Engineer: A tryptophan sits beside a run of aspartates at this site on the NEAT domain of hemin/hemoglobin-binding protein 1 from Listeria monocytogenes. The binder is an antibody Fv, numbered sequentially along each chain.

Target: LKDGTYSVDYTVIQGDSDSASMANDYFDKPATVTVNGGKSTVSLQVNHSKWITGLWVEGNAVSVTSKNASSDTRKVSFPVSTLSNPVNAKIKVDIDDDDLNYHHEYQIKLRFDEGSAKAL

Starting Fv: VH: EVQLVQSGAEVKKPGESLKISCKGSGYTSPDRFIGWVRQMPGKGLEWMGYINLDDSETRYSEKFKVQVTISADKSISTAYLQWSSLKASDTAMYYCARRGESLKLLQVLAVWGQGTLVTVSS VL: DIVMTQTPLSLSVTPGQPASISCRSSQSYVDKNGYTLLHWYLQKPGQSPQLLIYEVSNRFSGVPDRFSGSGSGTDFTLKISRVEAEDVGVYYCMQKVKTLRTFGQGTKVEIK

A model of the two together, with the target as the first chain:
């Protein structure tokens, strides 16, 4: 892609298959991708923000760029090495809520649909 | 593909014991919560309580905590509902239910068993 | 502790016409994450309950868009914009408050 800002569709898939991850629903679509000097930076929104206690892309914690407490969302930003292949990531989900005690860490991949890119 | 399969219908006399089962299969989520719901003939749904199969954490609705025992066998993904001494008023349909398979469905009973009819008559 | 009151208890509807079911909770509750855990179920004749709407207004997968949920505080509503024959059965609201789960009495929907 040429330098610019794009709307790009994506899917969160399982770390060990091409099937959608159960975490995929926490990621709002589409993502925003900014290309500058051949380097790609992704910005996207996650929902259920209080339950997502960790998000790492290619081994690095994502940057939180905004939060919205009333909608329980936050926007995150991170560089990616490629948009052409699935990008390794990890998500931590922690819920302690009465009878729901859910504590799991998932290996996931971000699969961008580069052909869906639309200049903004 | 996630299923809860319950044991078959039962016809019993007052004072007899009974244990009915609910077996889960086809899970894609690590959640192992199984709840129980009673429906008396011609009546609505009533929450009875739950068990978490992973640690046997069990909680009862106040109405039911002395009337039934909820238990499980984790090795076969099965929850049980048990009476030590049945009464005619225990005649009802009993459903098991679990939470959903996606993270946004973890707070809702999304998967239900087919029900077990228990008839207690002299 | 919590009472869920549904109105009406019975509803006879001409096919193609709208239906509306009210559910009132005896207390207002929002969980520590800001969610209202109010759900709607349909029990068709001879069947297990099935989830229709979760967390007030979200349709479960496969539920037709003629079903919608709304409400806040203590007052919640399920609407069917155009009732079809397959919609007959008993509708229940249910609210989770901490570990307590309480169903409404049910609303029987029939075609007249």
């Amino acid at each position: 892609l040429k330098d610019g800002t794009y709307s790009v569709d994506y899917t969160v898939i399982q770390g060990d298959s091409d099937s959608a991850s159960m975490a995929n629903d926490y990621f709002d679509k589409p993502a925003t991708v900014t290309v500058n000097g051949g380097k790609s930076t992704v910005s996207l929104q996650v929902n259920h923000s209080k339950w997502i206690t960790g998000l790492w892309v290619e081994g690095n914690a994502v940057s939180v760029t905004s939060k919205n407490a009333s909608s329980d969302t936050r926007k995150v930003s991170f560089p990616v090495s490629t948009l052409s292949n699935p990008v390794n990531a990890k998500i931590k989900v922690d819920i302690d809520d009465d009878d729901l005690n859910y504590h799991h860490e998932y290996q996931i991949k971000l699969r961008f649909d580069e052909g869906s890119a639309k200049a903004l | 593909e996630v299923q809860l399969v319950q044991s078959g219908a039962e016809v019993k006399k007052p004072g007899e014991s009974l244990k009915i089962s609910c077996k889960g299969s086809g899970y894609t989520s690590p959640d192992r919560f199984i709840g129980w719901v009673r429906q008396m003939p011609g009546k609505g749904l009533e929450w009875m309580g739950y068990i978490n199969l992973d640690d046997s954490e069990t909680r009862y609705s106040e109405k039911f905590k002395v009337q039934v025992t909820i238990s499980a066998d984790k090795s076969i993904s099965t929850a049980y509902l048990q009476w030590s001494s049945l009464k005619a008023s225990d005649t009802a349909m009993y459903y098991c239910a679990r939470r959903g398979e996606s993270l946004k469905l973890l707070q809702v009973l999304a998967v239900w068993g087919q029900g077990t009819l228990v008839t207690v008559s002299s | 502790d919590i009472v869920m009151t549904q109105t009406p208890l019975s509803l006879s509807v001409t096919p193609g016409q709208p239906a509306s079911i009210s559910c009132r909770s005896s207390q207002s509750y929002v969980d520590k994450n800001g969610y209202t855990l109010l759900h709607w179920y349909l029990q068709k004749p001879g069947q297990s309950p099935q989830l229709l709407i979760y967390e007030v207004s979200n349709r479960f997968s496969g539920v037709p868009d003629r079903f919608s949920g709304s409400g806040s505080g203590t007052d919640f509503t399920l609407k069917i914009s155009r009732v079809e024959a397959e919609d007959v059965g008993v509708y229940y609201c249910m609210q989770k408050v901490k570990t307590l789960r309480t169903f409404g009495q049910g609303t029987k929907v029939e075609i007249k």

Analyst: Every structure and binding outcome here is predicted, and none is measured.

Engineer: What does heavy-chain P30H/L103V/K104R do, in CDR-H1 and CDR-H3?

Analyst: Computed binding stays about level, so the parent sequence, our best so far, stands. His30 adds contact with target Tyr106. Val103 trades target Met22, Ala23 and Tyr102 for Asp25, His48 and Trp51, while Arg104 only grazes the surface. The gains and losses may cancel.

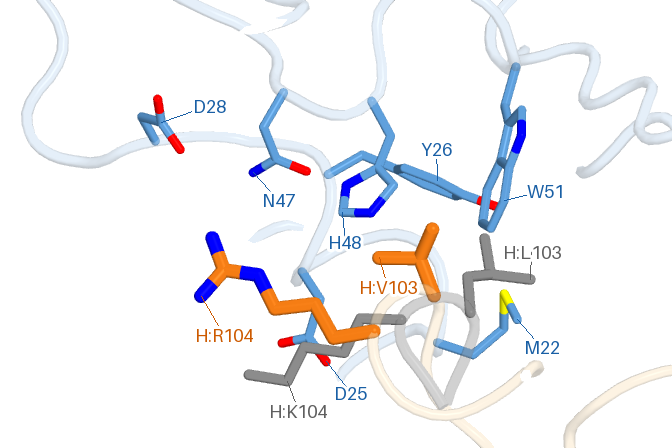
Heavy-chain L103V/K104R near target Asp25, Tyr26, His48 and Trp51, with old side chains gray, new ones orange and target residues blue. Throughout, dashed lines are the polar contacts of just the one model drawn; the text counts only contacts that most of the models share.

Engineer: And heavy-chain R99L, in CDR-H3?

Analyst: It is predicted to diminish binding and is dropped. Arg99 forms a salt bridge with target Asp99, hydrogen-bonds to its backbone and rests against target Leu100. Leucine, with no charge or side-chain donor, keeps no steady contact, which likely explains the decline.

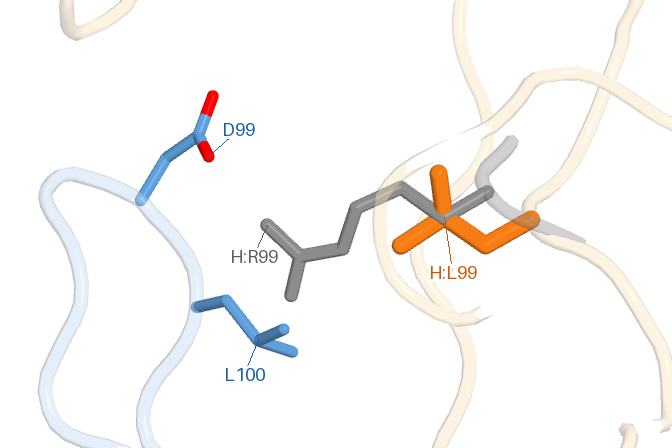
Heavy-chain R99L beside target Asp99 and Leu100.

Engineer: How about heavy-chain S102D with light-chain K98R?

Analyst: This candidate scores above the parent sequence and replaces it. The reason is unclear: Asp102 in CDR-H3 brings a like charge near target Asp25, and Arg98 in CDR-L3 touches target Asp98 as the lysine does. Changes around target Asp97 may help, as it gains a salt bridge to light-chain Lys32 and no longer neighbors light-chain Asp31, though it loses its hydrogen bond to heavy-chain Gln107.

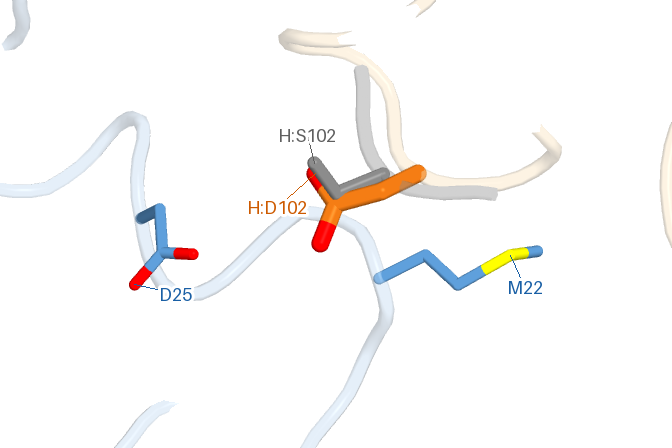
Heavy-chain S102D near target Met22 and Asp25.

Engineer: What about heavy-chain L103G with light-chain N33Y/Y35H?

Analyst: Computed binding goes up, and all three carry forward. Gly103 gives up leucine's hydrophobic packing but gains a backbone hydrogen bond to target Met22. In CDR-L1, Tyr33 swaps a hydrogen bond to target Asp97 for one to the Asp96 backbone, and lies against Lys50, Trp51 and Ile95. His35 keeps the contacts with target His48 and Asp72 and adds Trp51. Rings plausibly suit this tryptophan patch, but no single substitution can take the credit.

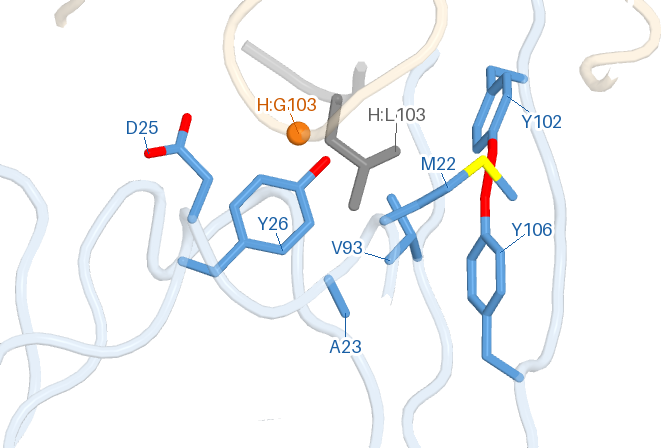
Heavy-chain L103G among target Met22, Ala23, Tyr26 and Tyr102.

Engineer: And heavy-chain Q107R with light-chain Y33N?

Analyst: The pair is predicted to be harmless, but offers no gain and is not kept. In CDR-H3, Arg107 turns a hydrogen bond with target Asp97 into a salt bridge. That may offset the lost tyrosine packing and light-chain His35's lost contacts with target Trp51 and Asp72.

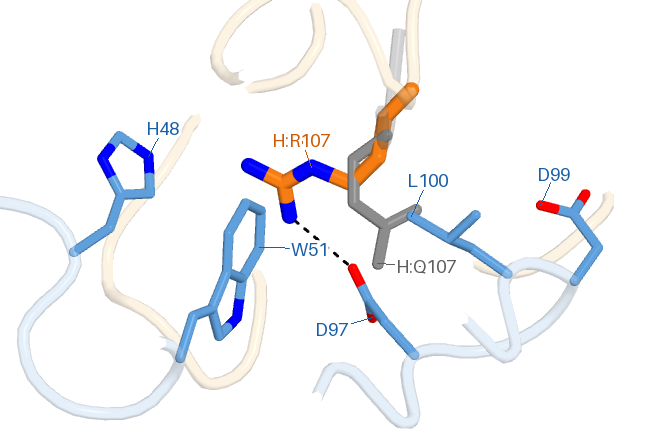
Heavy-chain Q107R near target Trp51, Asp97 and Leu100.

Engineer: What comes of heavy-chain S29F, in CDR-H1?

Analyst: The predicted effect is neutral, and the parent sequence stays. Serine has no stable contact, whereas phenylalanine reaches target Met22 and His104. However, heavy-chain Pro30 leaves target Tyr102 and heavy-chain Lys104 loses its backbone hydrogen bond to target Asp25, perhaps an even trade.

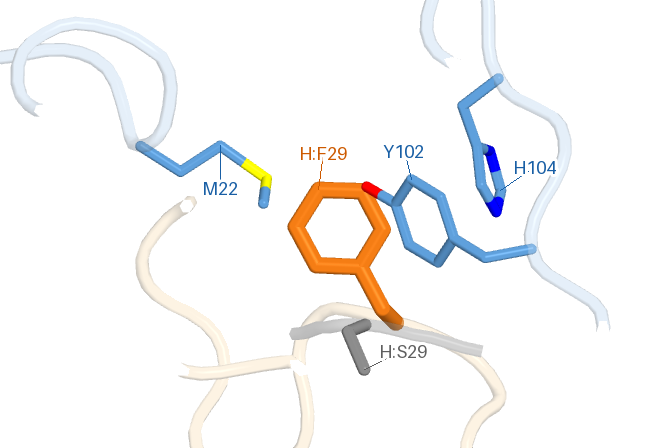
Heavy-chain S29F with target Met22, Tyr102 and His104.

Engineer: How does heavy-chain F33K with light-chain E55Q/R98K fare?

Analyst: It scores below the parent sequence and is set aside. Lys33 in CDR-H1 gains a hydrogen bond to the target Asp99 backbone, and Gln55 in CDR-L2 preserves the one to target His48. Lys98 lacks the salt bridge that arginine now makes with target Asp98, and CDR-H3 loses backbone hydrogen bonds. Either loss could contribute.

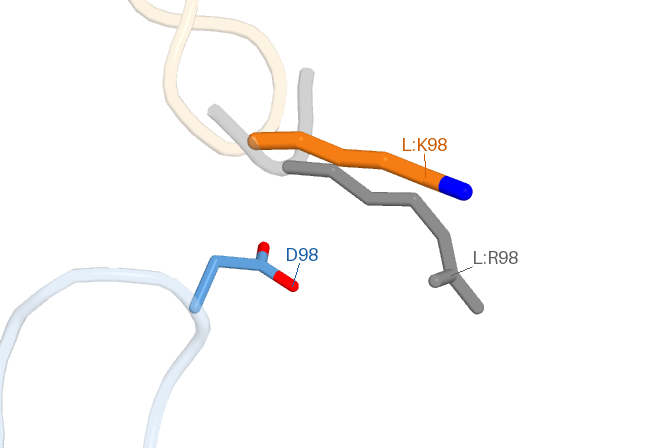
Light-chain R98K beside target Asp98.

Engineer: And heavy-chain F33E/K104L with light-chain K32N?

Analyst: Computed binding is about unchanged, so none carries forward. Glu33 puts a negative charge near target Asp99, Leu104 loses the backbone hydrogen bond to target Asp25, and Asn32 loses the bond to target Asp96. New contacts, including leucine against target Tyr26, may compensate.

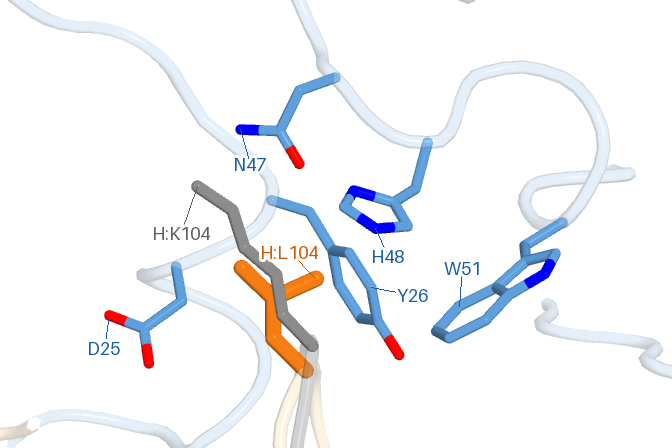
Heavy-chain K104L near target Asp25, Tyr26 and His48.

Engineer: What about heavy-chain P30T/Q107R with light-chain Y33L?

Analyst: The predicted effect is negative, so the parent sequence holds. Thr30 hydrogen-bonds to target His104, and Arg107 pairs with target Asp97 but leaves Leu100. Leu33 still touches target Lys50 and Trp51 but misses Ile95 and Asp96. The earlier Q107R candidate also gives up that tyrosine and stays level, so these contacts do not identify a culprit.

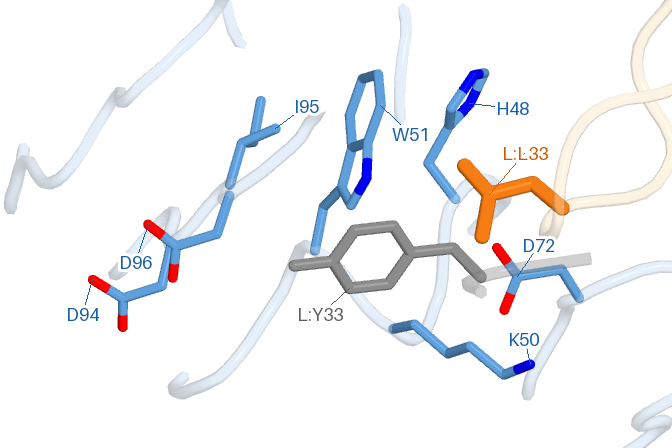
Light-chain Y33L near target Lys50, Trp51, Ile95 and Asp96.

Engineer: What does the framework substitution light-chain Y54K do?

Analyst: Computed binding goes down, and tyrosine stays. Lysine makes a salt bridge with target Asp25, which tyrosine only brushes. But the backbone hydrogen bonds from CDR-H3 to target Met22 and Asp25 disappear as others form, suggesting a rearrangement that costs more than the charge pair returns.

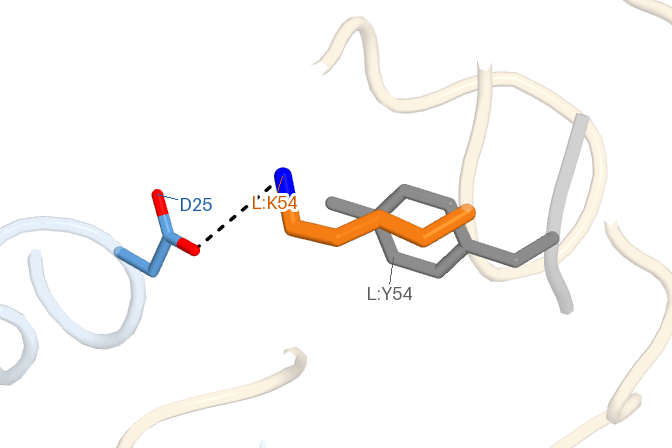
Light-chain Y54K beside target Asp25.

Engineer: And heavy-chain R99M/E101Y with light-chain R101N?

Analyst: That candidate scores far below the parent sequence and is dropped. Both arginines, in CDR-H3 and CDR-L3, form salt bridges with target Asp99, and their neutral replacements cannot. Heavy-chain Tyr101 gains packing against target Met22, apparently too little to compensate. The substitutions are not separated, but the result agrees with heavy-chain R99L.

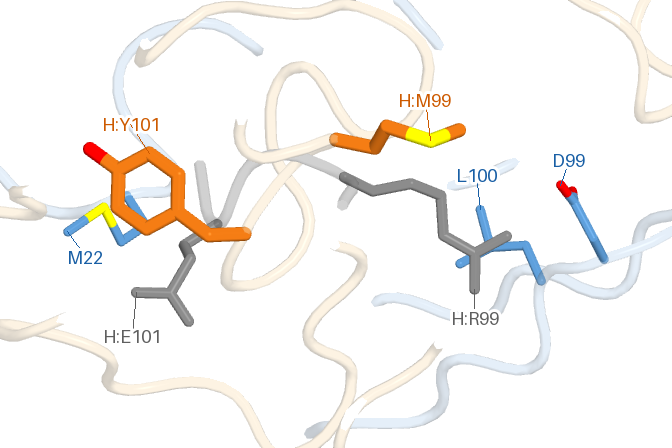
Heavy-chain R99M/E101Y with target Met22, Asp99 and Leu100.

Engineer: How about heavy-chain P30T alone?

Analyst: It is predicted to boost binding and joins the parent sequence. Proline lies against target Tyr102 and His104, while threonine makes no lasting contact, so the benefit is probably indirect. Heavy-chain Asp102 gains hydrogen bonds to target Tyr102 and Tyr106, and heavy-chain Lys104 a salt bridge with target Asp25, although the backbone bond to target Met22 goes. The earlier combination containing P30T shows how companions can hide a useful substitution.

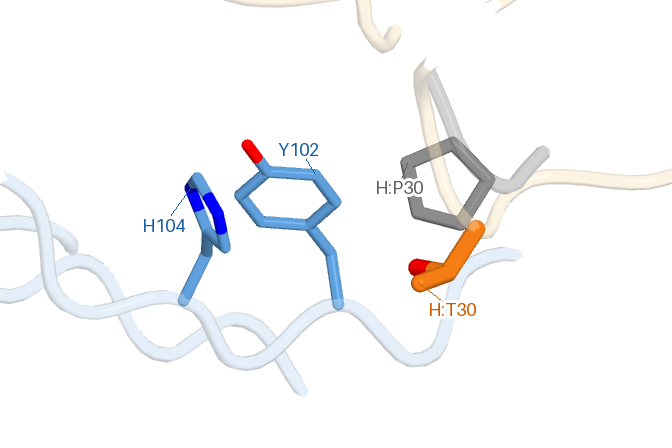
Heavy-chain P30T near target Tyr102 and His104.

Engineer: What about light-chain T99R, in CDR-L3?

Analyst: It is predicted to be harmful and is not kept. Threonine sits against target Asp98 and Asp99. Arginine gains a salt bridge and a hydrogen bond with Asp98 but leaves Asp99, and heavy-chain Asp102 loses its bonds to the target tyrosines. The longer side chain may shift how the Fv sits.

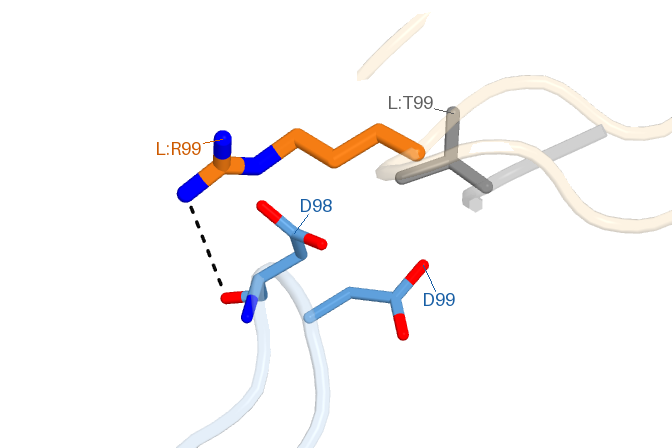
Light-chain T99R beside target Asp98 and Asp99.

Engineer: And heavy-chain D102Y with light-chain R98A/T99R?

Analyst: Computed binding goes down, leaving the parent sequence in place. The new tyrosine still touches target Met22 but lacks aspartate's hydrogen bonds to target Tyr102 and Tyr106. Ala98 hardly reaches target Asp98, while Arg99 bonds to that residue's backbone. Since T99R alone is predicted to be harmful, the share of the other substitutions is uncertain.

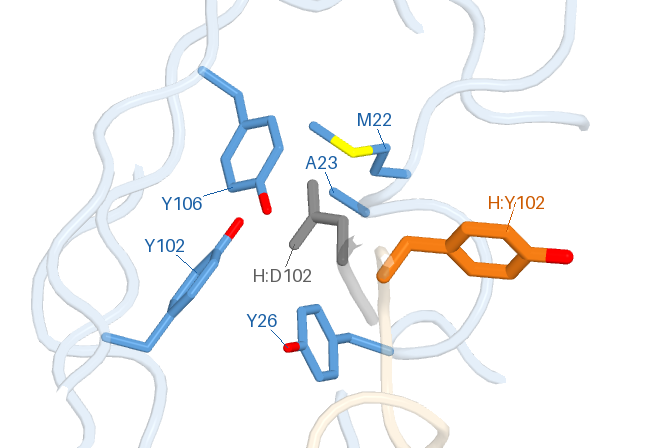
Heavy-chain D102Y among target Met22, Tyr26, Tyr102 and Tyr106.

Engineer: What does heavy-chain L106M/Q107H do, in CDR-H3?

Analyst: The predicted effect is strongly negative, and neither is kept. Met106 retains target Tyr102 and adds Leu100. His107 stays against target Trp51 and Leu100 but loses glutamine's hydrogen bond to Asp97. Heavy-chain Tyr50 and Arg99 also lose packing against target Asp99 and Leu100, respectively. A poorer fit to the acidic loop is plausible, though the contacts do not fully explain so large a drop.

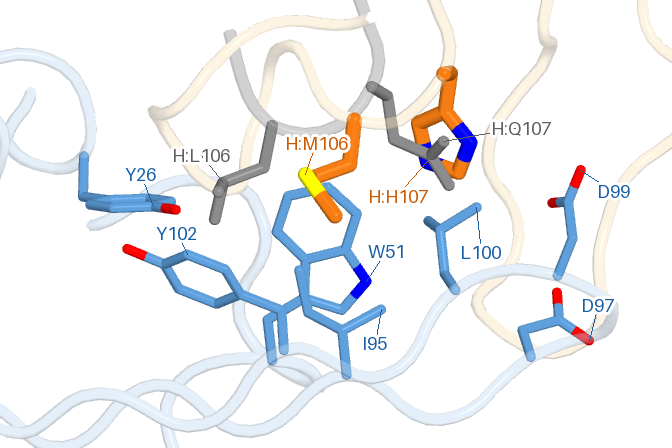
Heavy-chain L106M/Q107H near target Trp51, Asp97, Leu100 and Tyr102.

Engineer: Which candidate is best overall?

Analyst: The one carrying heavy-chain P30T/S102D/L103G and light-chain N33Y/Y35H/K98R. It scores far above the start, and its interface is predicted with confidence.

Final Fv: VH: EVQLVQSGAEVKKPGESLKISCKGSGYTSTDRFIGWVRQMPGKGLEWMGYINLDDSETRYSEKFKVQVTISADKSISTAYLQWSSLKASDTAMYYCARRGEDGKLLQVLAVWGQGTLVTVSS VL: DIVMTQTPLSLSVTPGQPASISCRSSQSYVDKYGHTLLHWYLQKPGQSPQLLIYEVSNRFSGVPDRFSGSGSGTDFTLKISRVEAEDVGVYYCMQKVRTLRTFGQGTKVEIK

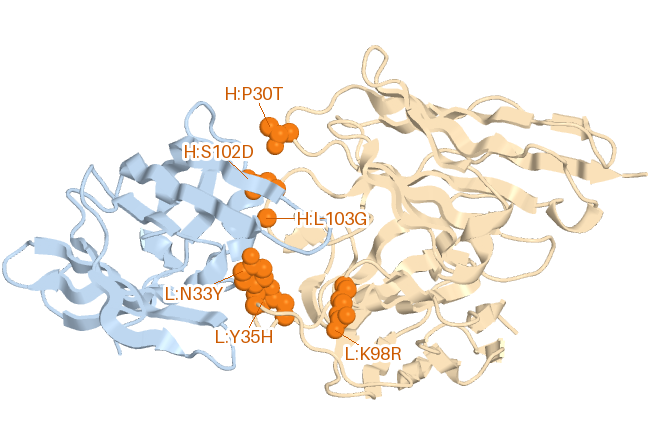
The whole final complex, with the target pale blue, the binder pale orange and side chains that differ from the start as orange spheres.

Engineer: So what does this target want from a binder?

Analyst: The predictions favor positive charge around target Asp99, supplied by heavy-chain Arg99 and light-chain Lys96 and Arg101, with the most direct evidence for Arg99. Along the same acidic loop they favor arginine at light-chain 98, compact threonine at light-chain 99, and a donor such as heavy-chain Gln107 that reaches target Asp97, with leucine beside it at 106.

Around target Trp51 they favor the rings of light-chain Tyr33 and His35, judged together with heavy-chain Gly103. Heavy-chain Asp102 offers hydrogen-bond acceptors to target Tyr102 and Tyr106, an arrangement that threonine at heavy-chain 30 may support.

They argue against removing the arginines at target Asp99, against heavy-chain L106M/Q107H, and against adding positive charge wherever an aspartate is near. Light-chain Y54K and T99R each gain a salt bridge, yet lose CDR-H3 hydrogen bonds and are predicted to diminish binding.